User: How does this minibinder sit on HycA, the formate hydrogenlyase regulatory protein of Enterobacterales?

Target: MSTLSELSSKADYIASRNNQLRTQWRTYENSLTQAITQSKNNINHEVRCGESQGISFTLFSHFAINIHLCDDFYSHDIVYSLNLSPSSDQPDFKAFAHAHLTEEGLVDGSVDIRDKNAVFEHYLNKIFVIYQCLFDSLRDNKSVYRQLKQLIGYTKNSD

Starting design: GKKYKYELYVFKNGKVIDSAKNDDKEEYIKDVYKIAKKLLKSKNLKFIHKLGKNVAYAKNIVSFLEYLVRIYQDENFEELLKEAEKIHS

Here is the predicted structure of the unmutated complex.
Amino acid sequence: MSTLSELSSKADYIASRNNQLRTQWRTYENSLTQAITQSKNNINHEVRCGESQGISFTLFSHFAINIHLCDDFYSHDIVYSLNLSPSSDQPDFKAFAHAHLTEEGLVDGSVDIRDKNAVFEHYLNKIFVIYQCLFDSLRDNKSVYRQLKQLIGYTKNSD
Amino acid sequence: GKKYKYELYVFKNGKVIDSAKNDDKEEYIKDVYKIAKKLLKSKNLKFIHKLGKNVAYAKNIVSFLEYLVRIYQDENFEELLKEAEKIHS
């Protein structure tokens, strides 16, 4: 009928699709945080609330991880990032893993965001590379942050 | 000493001003609700919440209530969160 009526209808649809995805993201946040806090096996994670968008963890009371749904409008991209500048007043979070979230509540095509065990196992697979790097660095007496920067794709001129 | 399954410590200016400890979830939630309601308008608070070996840190009452809603999915905390958001907006 009117241009206003048509645009209002389209606006409702656009907002609804984005809101559906954000709702699934909140469910994922809840599931992962619950899985971490209810785990009987300690992987040395501390929850840091209100410090950034999404979920923030500290590993071994030192390494800061952030997990968030990318800020872009209607983004499916879950970003797992690590702070590579812990001593700076300007944190430098660099992505080390990604996952894909659907409106239907699936992560990476098969993980149901309401299944806490599946979400936890999926998360462990995403962070495994960080733990492997820390383990290898200590075993081989290498600089931890140099090895983390190498892993995450810092170029030599960013050393 | 006895380790409790659920523990809360509330700090202001580096000093513990309130706490709750319990093995029973429902009794713990009641105690935490009373503490959060009492401190709802307070600023410069920090919260340490422990569930067994798992630790969470919150920098203010709003982020603490967001955490509680997430972990316990309790309607009373949801209502307090809405109130806290109005106060600290």

Advisor: Its fourth strand pairs with a target strand, through backbone hydrogen bonds from binder V55 and Y57 to target V47 and C49. Its second helix lies against that strand and the target helix bearing E29, T33 and T37. All structures and binding outcomes here are computed, with none measured. Below, mutated positions are the binder's, and the residues they contact are the target's.

User: What do S to N at position 42, Y to H at 57 and I to V at 71 do?

Advisor: S42 has no lasting contact, Y57 rests against E46 and R48, and I71 meets T33, Q34 and T37. Predicted binding is essentially unchanged, so the start remains the parent sequence, which only a gain replaces. H57 adds hydrogen bonds to E46 and R48, while V71 reaches only T37; the effects may cancel.

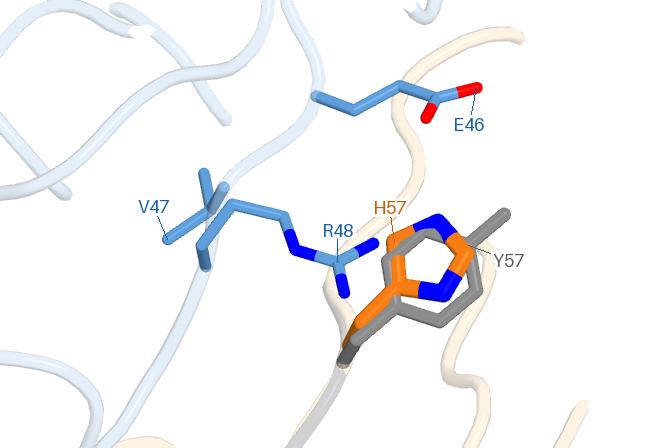
Y to H at 57 beside target E46, V47 and R48, with the old side chain gray, the new orange and target residues blue. Here and below, any dashes link polar atoms that lie close in one sampled model; some don't hold up in repeat predictions, and the text doesn't count them.

User: And L to M at position 51, A to E at 56, Y to S at 57 and K to G at 59?

Advisor: L51 touches T37, A56 V47, Y57 E46 and R48, and K59 E51. The predicted loss is large, with no reliable placement. A charge beside nonpolar V47 may contribute.

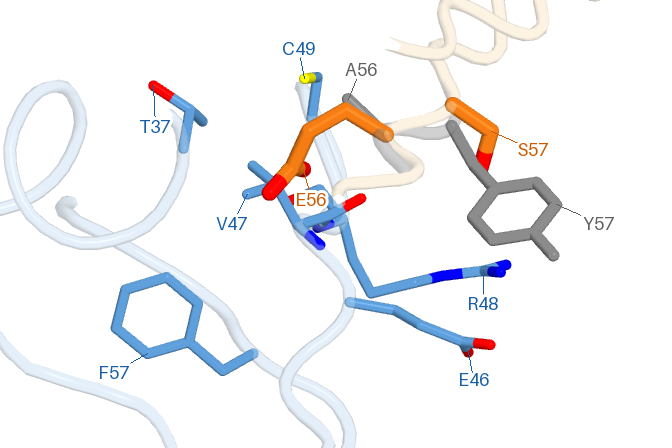
Y to S at 57 and A to E at 56, overlaid on the parent's pose near target E46, V47 and R48.

User: What about A to L at position 56 and R to L at 70?

Advisor: A56 meets V47, while R70 forms a salt bridge with E29 and a hydrogen bond with N30. Predicted binding is weaker. The pose is uncertain, but leucine can make neither polar interaction, which may matter.

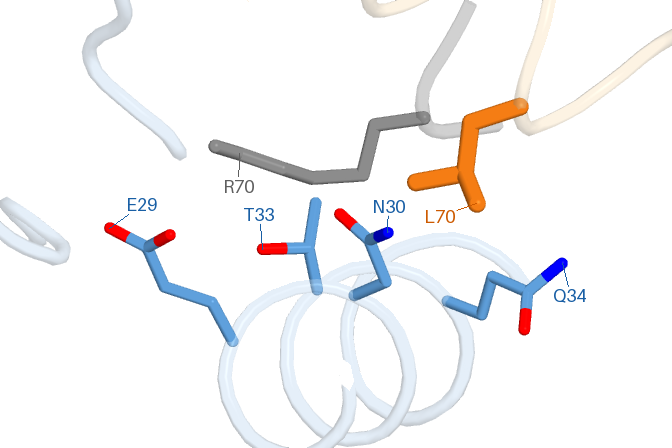
R to L at 70 near target E29 and N30.

User: V to K at position 55, with R to H at 70?

Advisor: V55 pairs with the V47 backbone, and R70 with the charge of E29. This mutant shows a large predicted loss and no dependable pose. Histidine, shorter and mostly neutral, probably replaces arginine poorly.

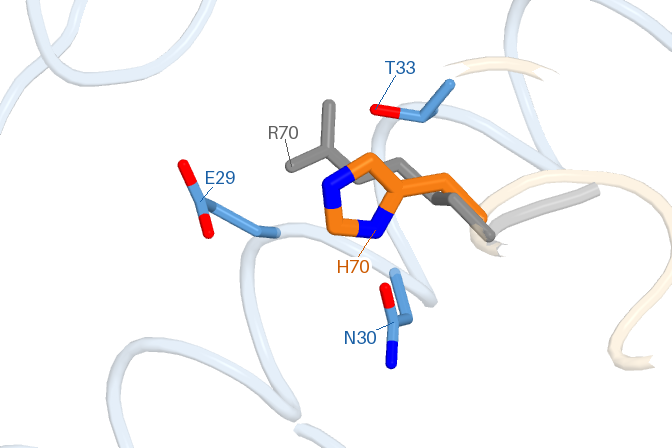
R to H at 70 near target E29, N30 and T33.

User: How about V to M at position 55, Y to T at 57, K to F at 59 and R to K at 70?

Advisor: The first three line the target from E46 to E51, and R70 reaches E29. Predicted binding is far weaker, and the placement is unresolved. Keeping a positive charge at 70 is not enough in this combination.

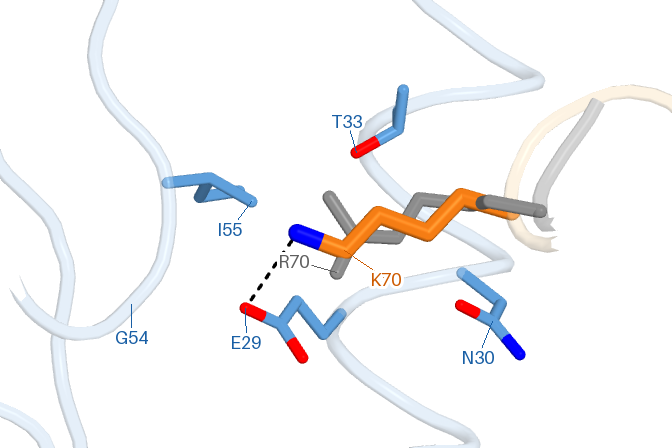
R to K at 70 near target E29, N30 and T33.

User: What follows from Y to F at position 67 and I to V at 71?

Advisor: Y67 covers V47 and C49, and I71 touches T33, Q34 and T37. A predicted gain makes this the parent sequence. F67 adds T33, V71 keeps only T37, and binder L51 picks up Q38. Dropping the hydroxyl may suit this largely nonpolar patch.

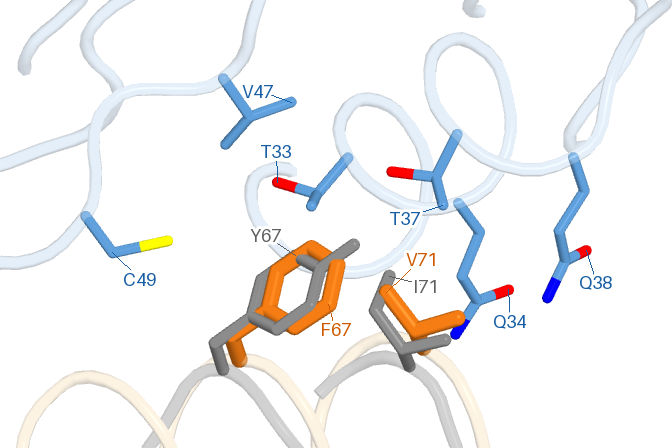
Y to F at 67 and I to V at 71 near target T33, T37, V47 and C49.

User: And L to I at position 51, N to L at 54, K to M at 59 and R to Q at 70?

Advisor: L51 touches T37 and Q38, N54 and K59 hydrogen-bond to target backbone, and R70 pairs with E29. The result is a predicted loss. I51 keeps T37, L54 meets I36, T37 and V47, and Q70 bonds to N30, but those backbone bonds and the salt bridge disappear, perhaps outweighing the new packing.

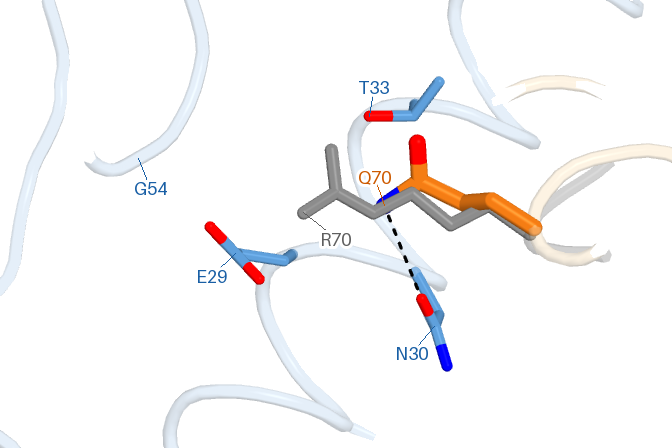
R to Q at 70 near target E29, N30 and T33.

User: What about Y to M at position 4, N to K at 13 and S to A at 63?

Advisor: Only S63 has a steady partner, C49. Predicted binding is stronger, and all three mutations carry forward. M4 reaches Q38 and K40, A63 stays against C49, and K13 makes no lasting contact. The added packing or the less polar alanine could be responsible.

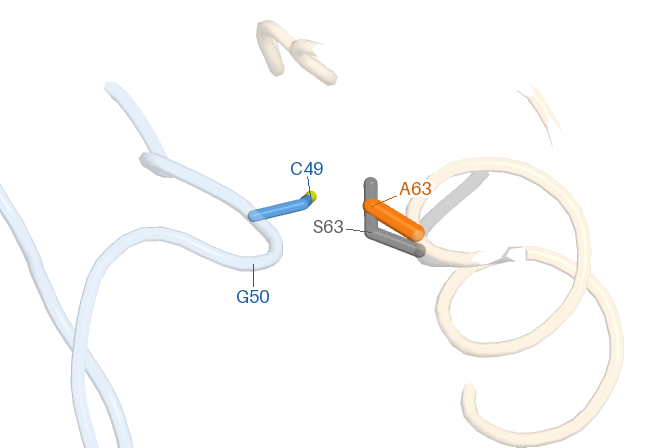
S to A at 63 beside target C49 and G50.

User: L to R at position 51, A to L at 63, R to A at 70 and Q to L at 73?

Advisor: L51 meets T37 and Q38, A63 C49, and R70 E29, while Q73 grazes N30 and Q34. A large predicted loss follows, without a trustworthy pose. Crowding at C49 and removal of the salt bridge are plausible causes.

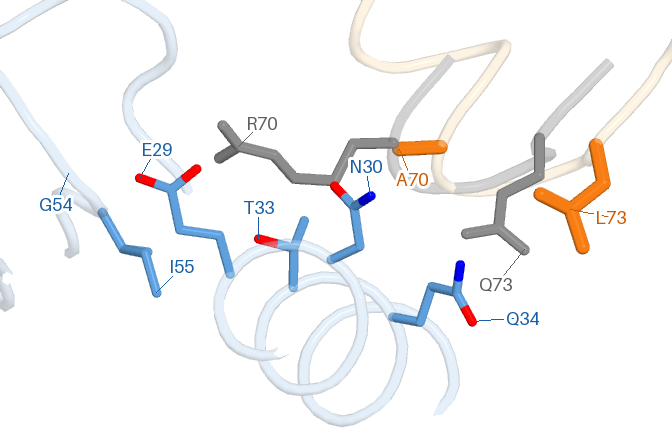
R to A at 70 and Q to L at 73 near target E29, N30 and Q34.

User: How do L to V at position 51, K to H at 53, Y to G at 57 and F to M at 67 fare?

Advisor: Their partners include T37, N42, R48 and V47, respectively. Predicted binding is much weaker, and the arrangement is unclear. Glycine may loosen the pairing strand, and two aromatic rings are gone.

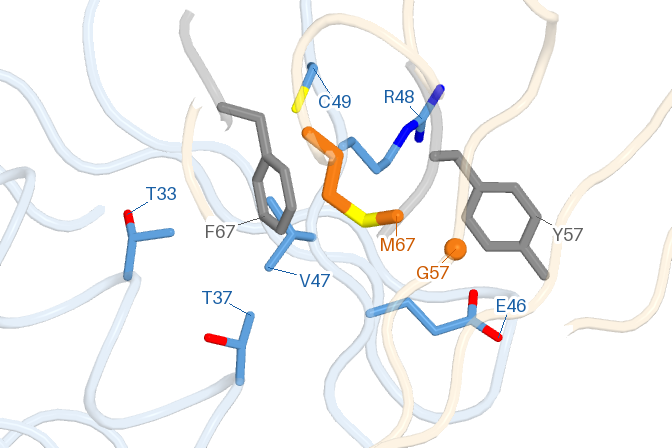
Y to G at 57 and F to M at 67 near target E46, V47, R48 and C49.

User: And L to A at position 51 with F to Y at 67?

Advisor: L51 leans on T37 and Q38, and F67 on T33, V47 and C49. Binding is predicted to weaken. A51 loses contact, Y67 trades T33 for T37, and binder M4 leaves Q38 and K40. Either the shortened side chain or the restored hydroxyl could explain it.

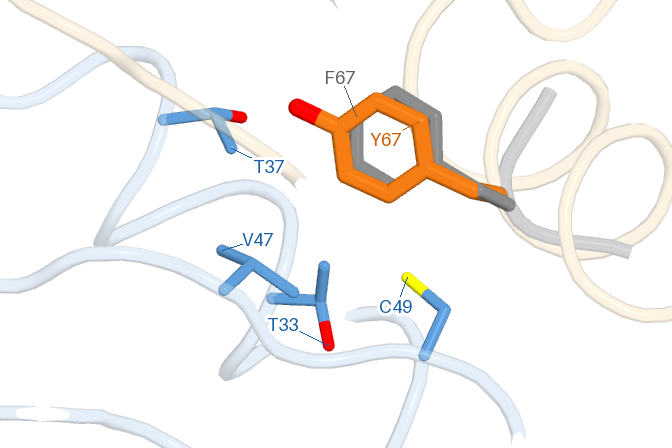
F to Y at 67 near target T33, T37, V47 and C49.

User: What of M to A at position 4, L to F at 51 and A to L at 63?

Advisor: M4 touches Q38 and K40, L51 T37 and Q38, and A63 C49. The mutant suffers a large predicted loss. A4 loses contact, although F51 adds S39 and L63 adds G50. Extra bulk may disturb the strand, since binder Y57 leaves E46 and binder K59 loses its bond to G50.

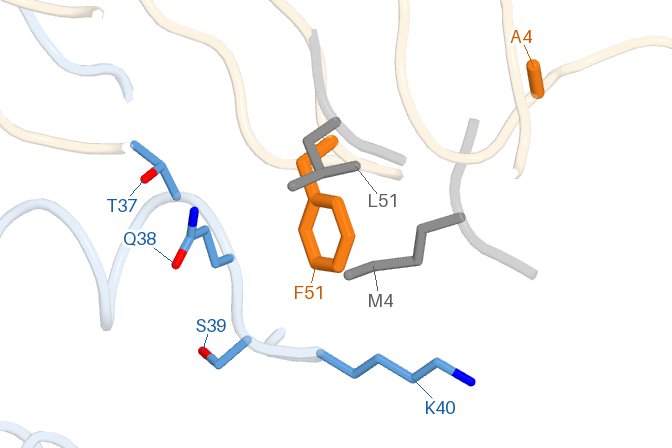
L to F at 51 and M to A at 4 near target T37 through K40.

User: N to H at position 54, plus Y to E at 57?

Advisor: N54 hydrogen-bonds to the T37 and S39 backbone, and Y57 lies across E46 and R48. Predicted binding is far weaker. H54 bonds to I36 and N41 instead, and E57 forms a salt bridge with R48 but leaves E46. The new interactions apparently cannot replace the old fit.

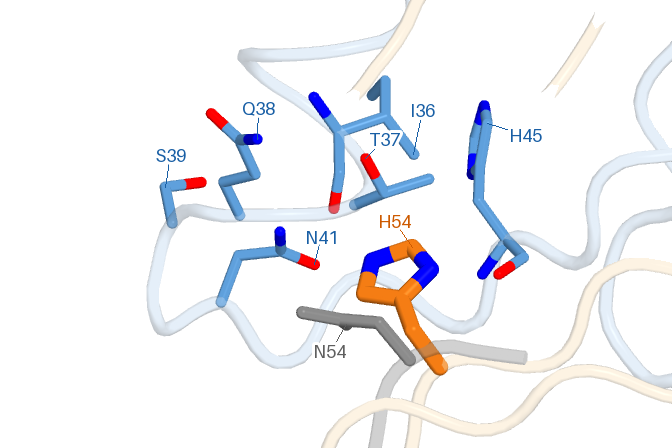
N to H at 54 near target I36, T37, S39 and N41.

User: What about K to M at position 5, K to E at 25, I to T at 48 and E to I at 78?

Advisor: None touches the target steadily. There is a predicted gain, and this mutant becomes the parent sequence. The replacements also lack steady partners, so contacts do not explain it.

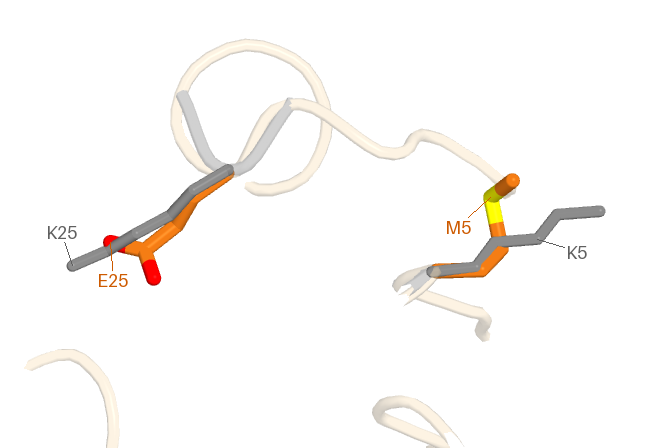
K to M at 5 and K to E at 25, with no target residue close enough to draw.

User: And G to W at position 1 with F to V at 67?

Advisor: G1 brushes K40, while F67 spans T33, V47 and C49. The predicted loss is large, leaving no credible pose. Valine may be too short to span that patch, though tryptophan could also interfere.

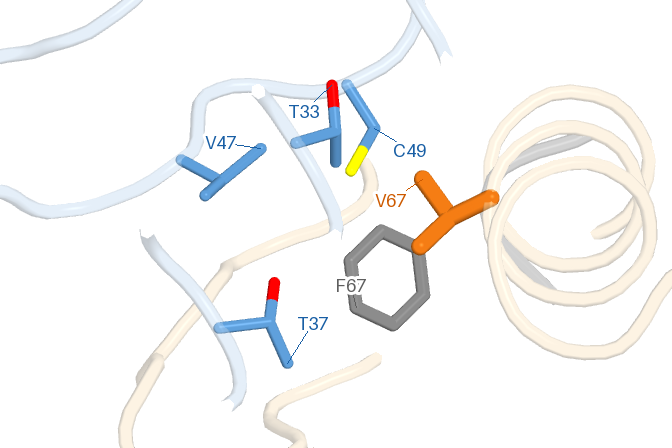
F to V at 67, overlaid on the parent's pose near target T33, V47 and C49.

User: How about A to I at position 63 and R to H at 70?

Advisor: A63 meets C49, and R70 lies along E29, N30 and T33. Much weaker binding is predicted. I63 adds G50, H70 bonds to N30 without the E29 salt bridge, and binder F67 shifts off V47. Crowding and lost charge pairing may both contribute.

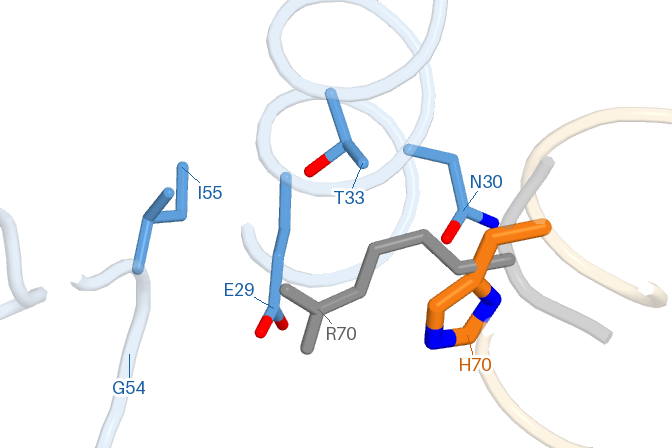
R to H at 70 near target E29, N30 and T33.

User: Which design comes out best, and what does this target want?

Advisor: The best combines binder M4, M5, K13, E25, T48, A63, F67, V71 and I78, with a confidently modelled interface and far stronger predicted binding than the start.

Final design: GKKMMYELYVFKKGKVIDSAKNDDEEEYIKDVYKIAKKLLKSKNLKFTHKLGKNVAYAKNIVAFLEFLVRVYQDENFIELLKEAEKIHS

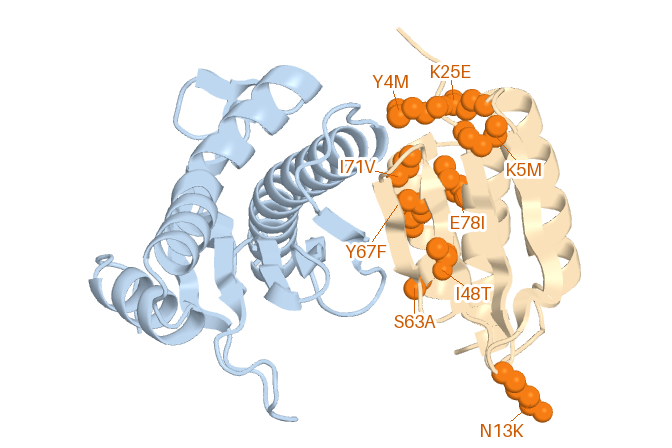
The whole final complex, target pale blue and binder pale orange, with side chains differing from the start as orange spheres.

The predictions favor a binder strand paired with target V47 and C49, with small A56 and a ring at 57 over target E46 and R48. On the binder helix, they favor small A63, aromatic F67, modestly sized V71, and R70 reaching target E29. Around target T37 to K40, they favor binder N54 for hydrogen bonds to the backbone, and L51 and M4 for packing.

They disfavor bulk at binder position 63, losing the ring at 57 or 67, and replacing L51, N54 or R70. Every mutant combines several mutations, so each single-position preference remains an inference.